User: The target is UDP-glucose 6-dehydrogenase from Pseudomonadota.

Target sequence: MNYQQKNKLVQFIKHYFGEDLRGKTFALWGLAFKPNTDDMREASSRVLMEALWAAGASVQAYDPEAMNETQRIYGDRDDLKLMGTKEAALKGADALVICTEWQNFRAPDFDVIKGALKQPVIFDGRNLYDPERLQNRGFTYYAIGRGASVQPVI

Starting minibinder: SIIVEIYLIISELFDKIEELEEEGKEENKEIIKELYQQVFYYLQILIELGNEDAKDYIIYFFFDQ

Predicted complex (target, then binder):
């Protein structure tokens, strides 16, 4: 994911929620640069989290490998919680954001996602899901690299 | 619920599959195949329990390759 694509996720989030994100919490699935590493040196999650924090939001994050590296980079922050499972990261969040294409994220229970989020909204930086399927399940779905997927149905 | 517990098992299976695929070792190929058979088994149980997502996952992972 390059710099312009990293900015597109932030643009989608602000388009949906507005420029001021104070009081919003985002569930984040994926912290690592890519699957099967804890490396964050070029990770899109860093650009995303820093932009969300600058806009006043909090983040609840899960990654199978990179949570210790994230803790090392950012330390203790009131606006960052590292969660033990991808489901725990969802609880009470305003929306889900996906930054890394871990296989763990490809087959979720969408009923759990819908029940845990305050709004059924997913911002997907890795094109994991079929937009029509998510639309039929009542989700607003923004995906990088899909022309049609940037026009969700609510 | 039993559906939630089964999805947790599937998630752990995918974590192990991904770890073994990263290693890239020939001896892991049969283990990976066995792990995918377990994923298939648990997806079938989810379908019998009425989970709609599992129908799509079986097609995606086992028939649309």
């Amino acid at each position: 994911m390059n710099y312009q694509q990293k900015n597109k996720l932030v643009q989608f989030i602000k388009h949906y929620f507005g420029e001021d994100l104070r009081g919003k919490t985002f569930a984040l699935w994926g912290l690592a640069f890519k699957p099967n590493t804890d490396d964050m040196r070029e990770a899109s999650s860093r650009v995303l989290m820093e932009a969300l924090w600058a806009a006043g939001a909090s983040v609840q994050a899960y990654d199978p490998e990179a949570m210790n590296e994230t803790q090392r980079i950012y330390g203790d922050r009131d606006d960052l919680k590292l969660m033990g499972t991808k489901e725990a990261a969802l609880k009470g969040a305003d929306a889900l954001v996906i930054c890394t294409e871990w296989q763990n994220f490809r087959a979720p229970d969408f009923d759990v996602i819908k029940g845990a989020l305050k709004q059924p909204v997913i911002f997907d930086g890795r094109n994991l899901y079929d937009p029509e399927r998510l639309q039929n399940r009542g989700f607003t779905y923004y995906a990088i690299g899909r022309g049609a997927s940037v026009q969700p149905v609510i | 619920s039993i559906i939630v517990e089964i999805y947790l098992i599937i998630s752990e299976l995918f974590d192990k599959i991904e770890e073994l695929e990263e290693e890239g070792k020939e001896e892991n190929k049969e283990i990976i195949k066995e792990l995918y058979q377990q994923v298939f088994y648990y997806l079938q149980i989810l379908i019998e329990l009425g989970n709609e997502d599992a129908k799509d996952y079986i097609i995606y992972f086992f028939f649309d390759q």

Expert: All structures and binding effects discussed here are computed predictions rather than measurements.

User: Binder E18, in helix 1, rests against target N36, W102 and Q103 and hydrogen-bonds to the Q103 backbone. Judge the E18->D mutant: does predicted binding drop?

Expert: No, it climbs, and this mutant becomes the parent, the design that further replacements build on. D18 sits against target P64, W102 and Q103 and bonds to the backbones of both Q103 and N104. The shorter side chain probably places its carboxylate better for those backbone groups.

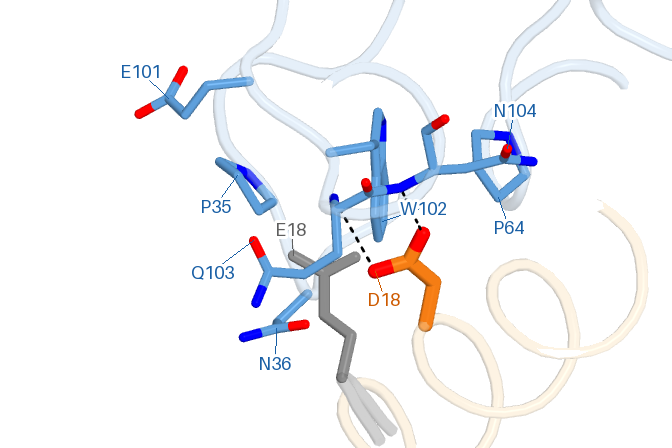
E18->D near target P64, W102, Q103 and N104, with the old side chain gray, the new one orange and target residues blue. In every panel, a dashed line is a polar contact in that particular model; only those that persist from model to model count as bonds in the text.

User: Binder Y36, in helix 2, hydrogen-bonds to target Q103. Does Y36->T leave the modelled affinity intact?

Expert: No, predicted affinity drops sharply, so Y36 stays. No reliable bound structure emerges, but threonine is probably too short to reach target Q103.

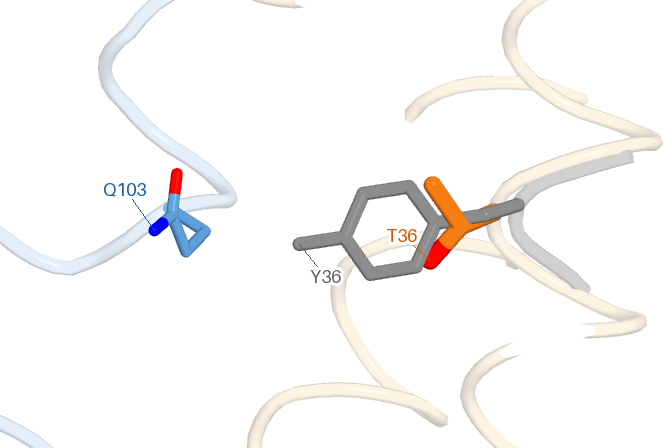
Y36->T beside target Q103.

User: Binder D18 bonds to the target backbone at Q103 and N104, while binder E19 only grazes target E65. Verdict on D18->L + E19->K?

Expert: Strongly detrimental in the predictions, and neither is kept. L18 lies against target P64, W102 and N104, but its side chain cannot hydrogen-bond, and K19 still hardly reaches target E65. The lost backbone bonds are the likelier cause, though the pairing leaves that open.

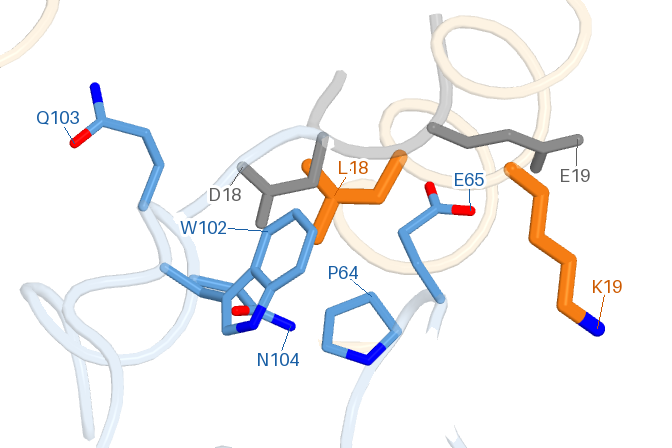
D18->L + E19->K with target P64, E65, W102, Q103 and N104.

User: Binder Y60, in helix 3, leans on target R106 and hydrogen-bonds to it. Could Y60->W boost the computed affinity?

Expert: No, it is predicted to reduce binding greatly, so the parent stands. W60 only skims target R106, L128 and D130, and helix 1 loses contacts with target Y62, E87 and V112. The bulkier ring may shift the whole binder, besides giving up the hydrogen bond.

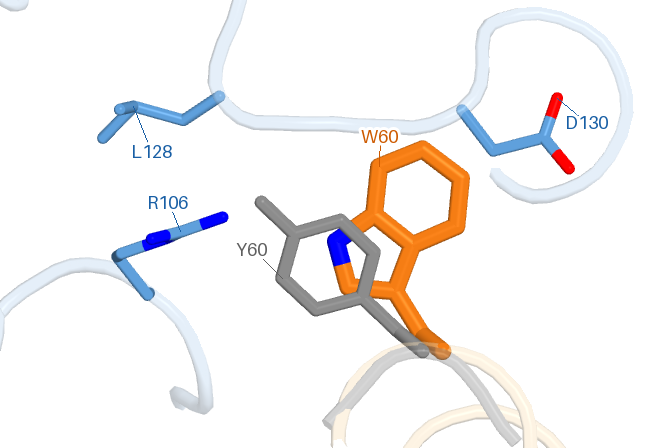
Y60->W near target R106, L128 and D130, with the parent laid onto the mutant's pose.

User: Binder E22 touches target N36, T37 and E65, close to the like charges of D38 and E65. Binder D53 forms a salt bridge with target R137. Judge E22->Q + D53->M: does expected binding drop?

Expert: Yes, it drops steeply, and both are discarded. The mutant cannot be placed on the target with confidence. Methionine cannot keep the salt bridge, which may outweigh any relief from removing the charge at binder position 22.

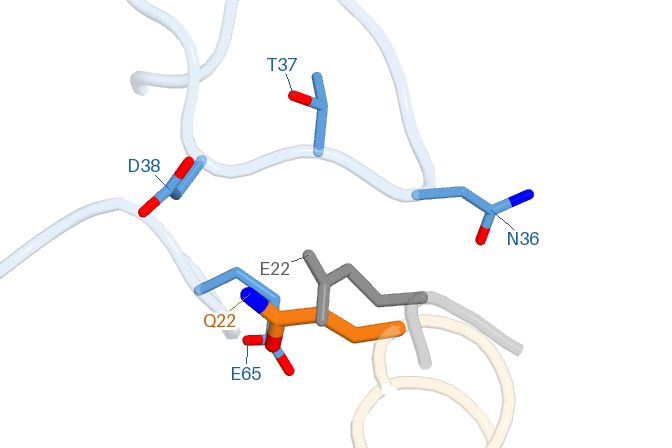
E22->Q near target N36, T37, D38 and E65, with the mutant laid onto the parent's pose.

User: Binder V4 contacts target V112, and binder E22 faces the acidic target pair D38 and E65. Does V4->A + E22->K leave predicted affinity intact?

Expert: Yes, it is about level, and the parent is retained. K22 forms salt bridges with both acids, while A4 only brushes target D109 and V112, and binder D18 loses touch with target P64. Gains and losses may cancel, or the bridges may be worth little in competition with water.

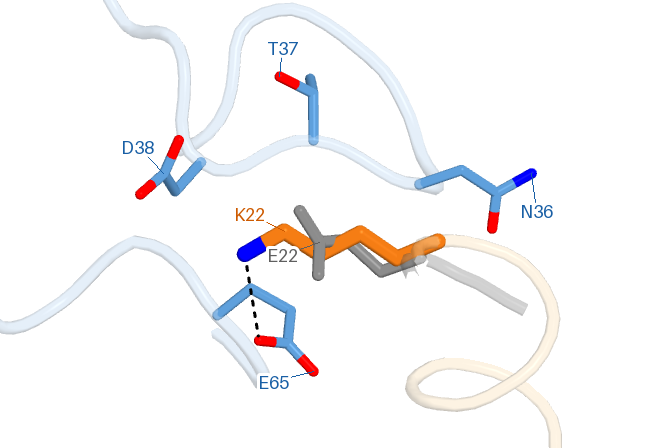
E22->K with target N36, T37, D38 and E65.

User: Binder Y36 bonds to target Q103. Binder Y57 lies against target A107 and P108 and bonds to the P108 backbone. Verdict on Y36->M + Y57->M?

Expert: Severely detrimental, as computed, so both tyrosines remain. There is no trustworthy complex to inspect. Methionine lacks both the ring and the hydroxyl, so either replacement, or both, could be responsible.

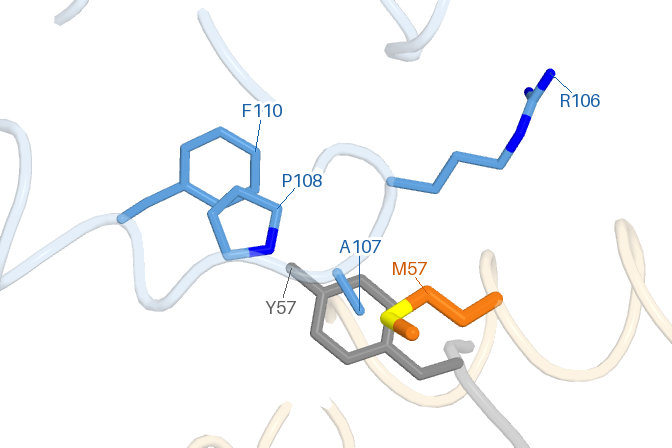
Y57->M with target R106, A107, P108 and F110.

User: Binder D18 nestles against target P64, W102 and Q103 while making its backbone bonds. Could D18->H boost modelled affinity?

Expert: No, binding is expected to fall a long way, and D18 stays. The prediction settles on no dependable arrangement. A bulky, mostly neutral ring probably cannot substitute for a compact carboxylate against the target backbone.

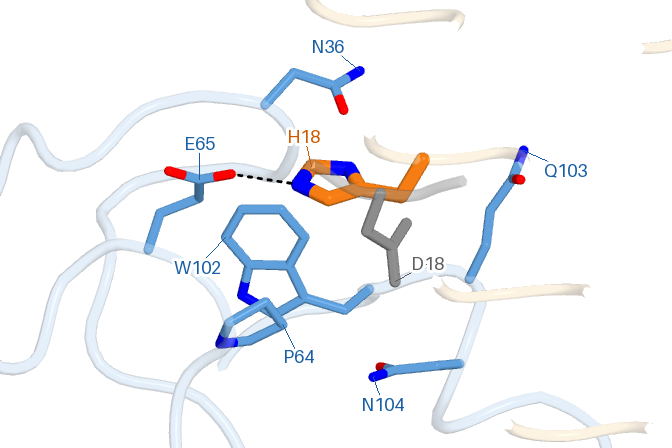
D18->H among target P64, W102, Q103 and N104.

User: Binder E19, in helix 1, makes only glancing contact with target E65. Judge E19->R: does computed binding drop?

Expert: No, it climbs substantially, making this the new parent. R19 lies along target P64 and E65 and hydrogen-bonds to the P64 backbone, while binder F61 gains contact with target Q103. Arginine plausibly helps by bringing a long hydrogen-bond donor and a positive charge to an acidic loop.

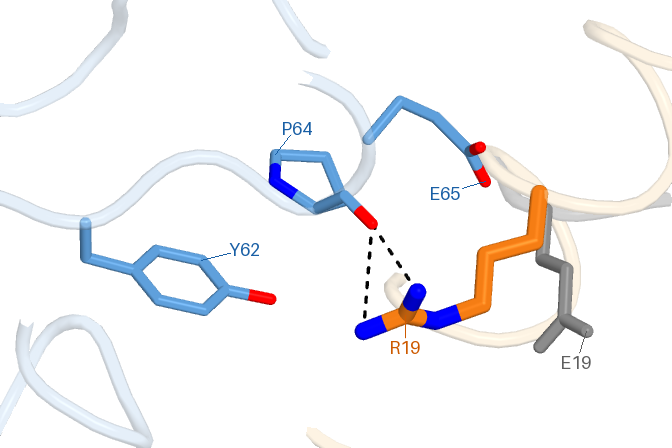
E19->R with target Y62, P64 and E65.

User: Binder R19 now touches target P64 and E65 and bonds to the backbone there. Does R19->Y leave expected affinity intact?

Expert: No, predicted affinity drops, so R19 is kept. Y19 touches target E65 but not P64, and binder F61 loses target Q103. The rigid, neutral ring seems less able to follow this loop than a flexible, positive chain.

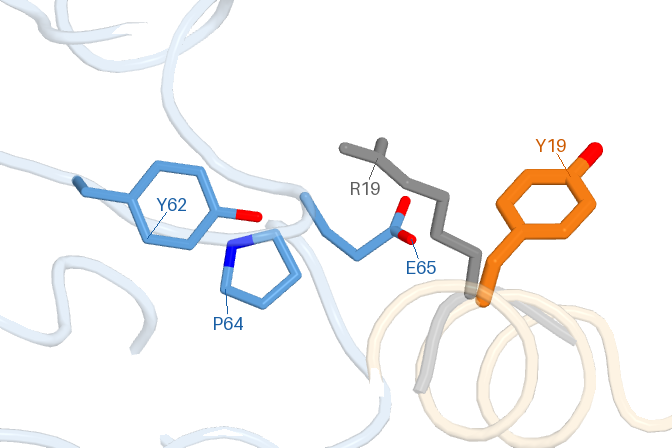
R19->Y beside target Y62, P64 and E65.

User: Binder S11, in helix 1, hydrogen-bonds to target K86, E87 and N104. Verdict on S11->N?

Expert: Highly detrimental to predicted binding, and the parent is unchanged. No convincing complex is found. Serine appears to fill a tight polar site where even asparagine may be too large.

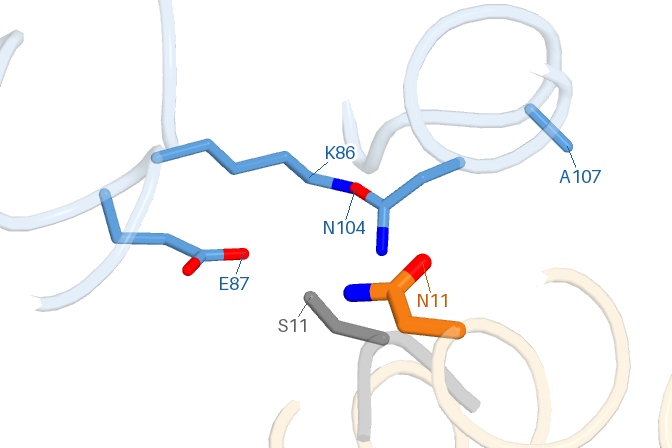
S11->N among target K86, E87, N104 and A107.

User: Binder V4 still touches target V112, and binder E22 meets target N36, T37 and E65, near D38. Could V4->A + E22->A boost computed affinity?

Expert: Yes, it is predicted to boost binding, and both replacements enter the parent. A22 fits against target N36, E65 and W102, while A4 has only faint contact with target D109 and V112. This mutant differs from the level V4->A + E22->K in both position 22 and the presence of R19, so credit cannot be assigned. Removing charge repulsion without adding bulk is one plausible explanation.

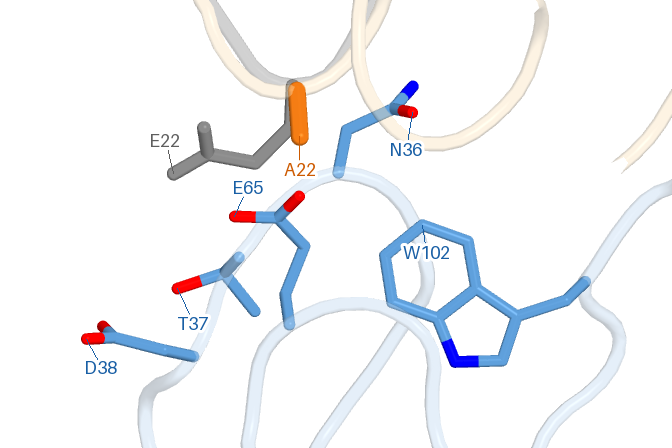
E22->A with target N36, T37, D38, E65 and W102.

User: Binder A22 sits against target N36, E65 and W102. Judge A22->L: does modelled binding drop?

Expert: Yes, it drops, so A22 stays. L22 trades target W102 for T37. Binder R19 gains a salt bridge with target E65, but binder D18 and R19 both stop resting on target P64. The larger side chain may nudge helix 1 out of its snug position.

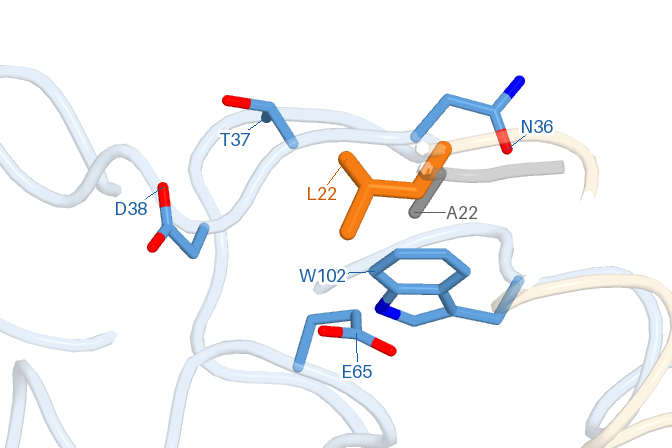
A22->L near target N36, T37, D38, E65 and W102.

User: Binder F61, in helix 3, presses against target Q103 and R106. Does F61->L leave predicted affinity intact?

Expert: No, it falls, and F61 is retained. L61 merely grazes target Q103 and A107, and binder A22 loses target W102. Leucine probably lacks the reach and flat face to cover the long target side chains here.

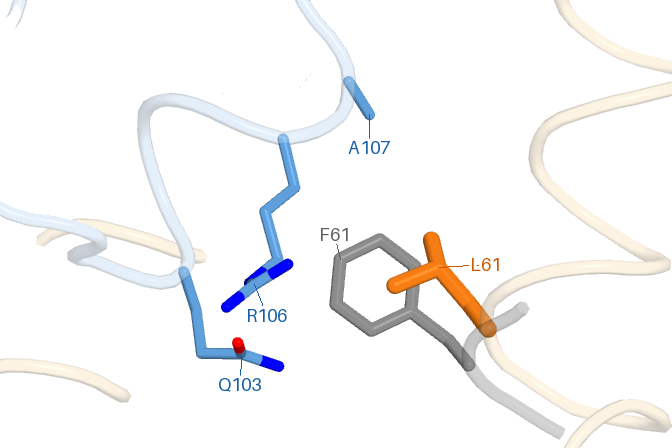
F61->L with target Q103, R106 and A107.

User: Binder D15 hydrogen-bonds to target Y62, and binder Y60 to target R106. Verdict on D15->L + Y60->F?

Expert: Detrimental, by prediction, so neither carries forward. L15 touches target P64 and F60 still leans on target R106, but both hydrogen bonds are gone. Binder D18 and R19 also lose their packing against target P64. Nonpolar contact apparently fails to repay these losses, though each replacement's share is unknown.

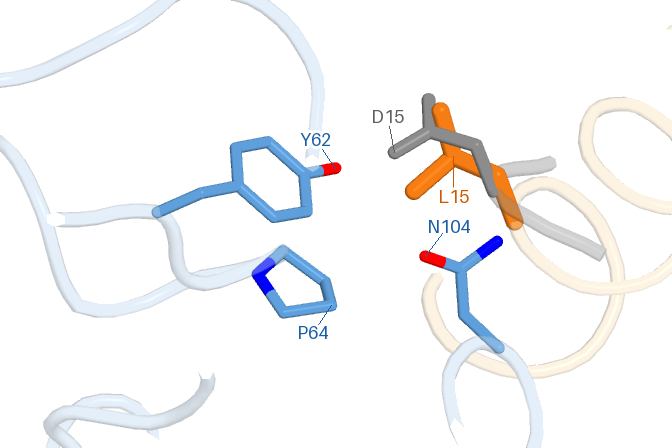
D15->L near target Y62, P64 and N104.

User: Binder Y7 covers target P108 and D109, and binder Y60 engages target R106. Could Y7->S + Y60->R boost expected affinity?

Expert: No, computed binding is far weaker, and the parent stands. S7 hydrogen-bonds to target D109 but gives up P108. R60 leaves target R106 for the L128 backbone, near the like charge of target R146. Binder Y36 and Y57 lose their hydrogen bonds too, suggesting that the pair disturbs much of the interface.

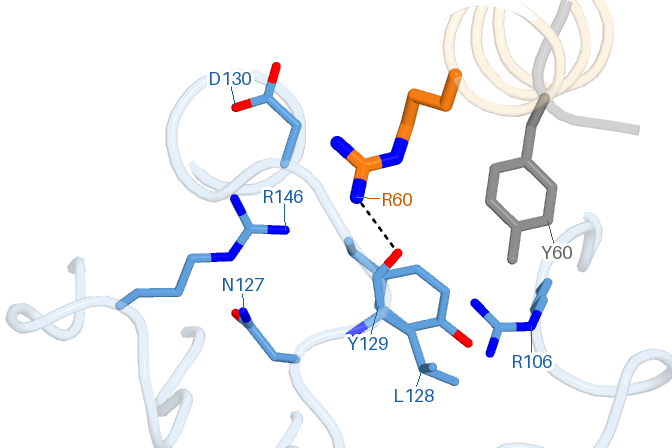
Y60->R with target R106, L128, D130 and R146.

User: Binder R19 rests on target P64 and bonds to its backbone. Judge R19->K: does predicted binding drop?

Expert: No, it holds steady, and the parent keeps R19. K19 still rests on target P64 without the hydrogen bond, so length and positive charge may matter more than that bond. This also points to leucine as the problem in D18->L + E19->K, although the parent differed there.

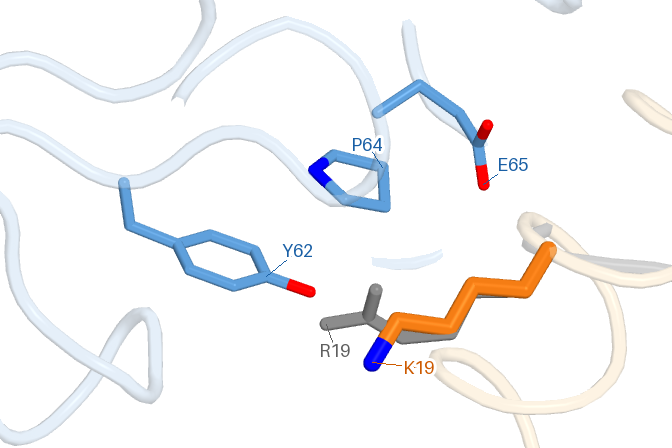
R19->K beside target Y62, P64 and E65.

User: Which design ranks best overall?

Expert: The one carrying V4->A + E18->D + E19->R + E22->A. It is predicted to bind far better than the start, with a confidently modelled interface.

Final sequence: SIIAEIYLIISELFDKIDRLEAEGKEENKEIIKELYQQVFYYLQILIELGNEDAKDYIIYFFFDQ

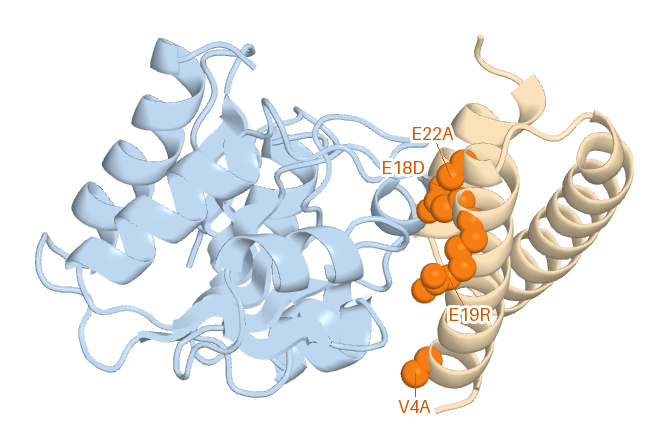
The final complex, with the target pale blue, the binder pale orange and side chains that differ from the start as orange spheres.

User: What does this target want from a binder?

Expert: On binder helix 1, the predictions favor short polar side chains at two sites: S11 among target K86, E87 and N104, and D18 against the target backbone at Q103 and N104. Near target P64 and E65, they favor a long, positive residue at binder position 19, arginine or lysine, and alanine over leucine at 22. Binder Y7 on target P108 and binder D15 at target Y62 look worth keeping, though each is changed only in a pair.

On the other helices, they favor aromatic residues: binder Y36 bonding to target Q103, binder Y60 bonding to target R106, and binder F61 lying across both partners. Paired replacements also suggest keeping binder Y57 at the target P108 backbone and binder D53 opposite target R137.

The predictions argue against extra bulk at binder positions 11, 18 and 60, against shrinking the aromatics at 36 and 61, and against trading hydrogen bonds or salt bridges for plain hydrophobic contact.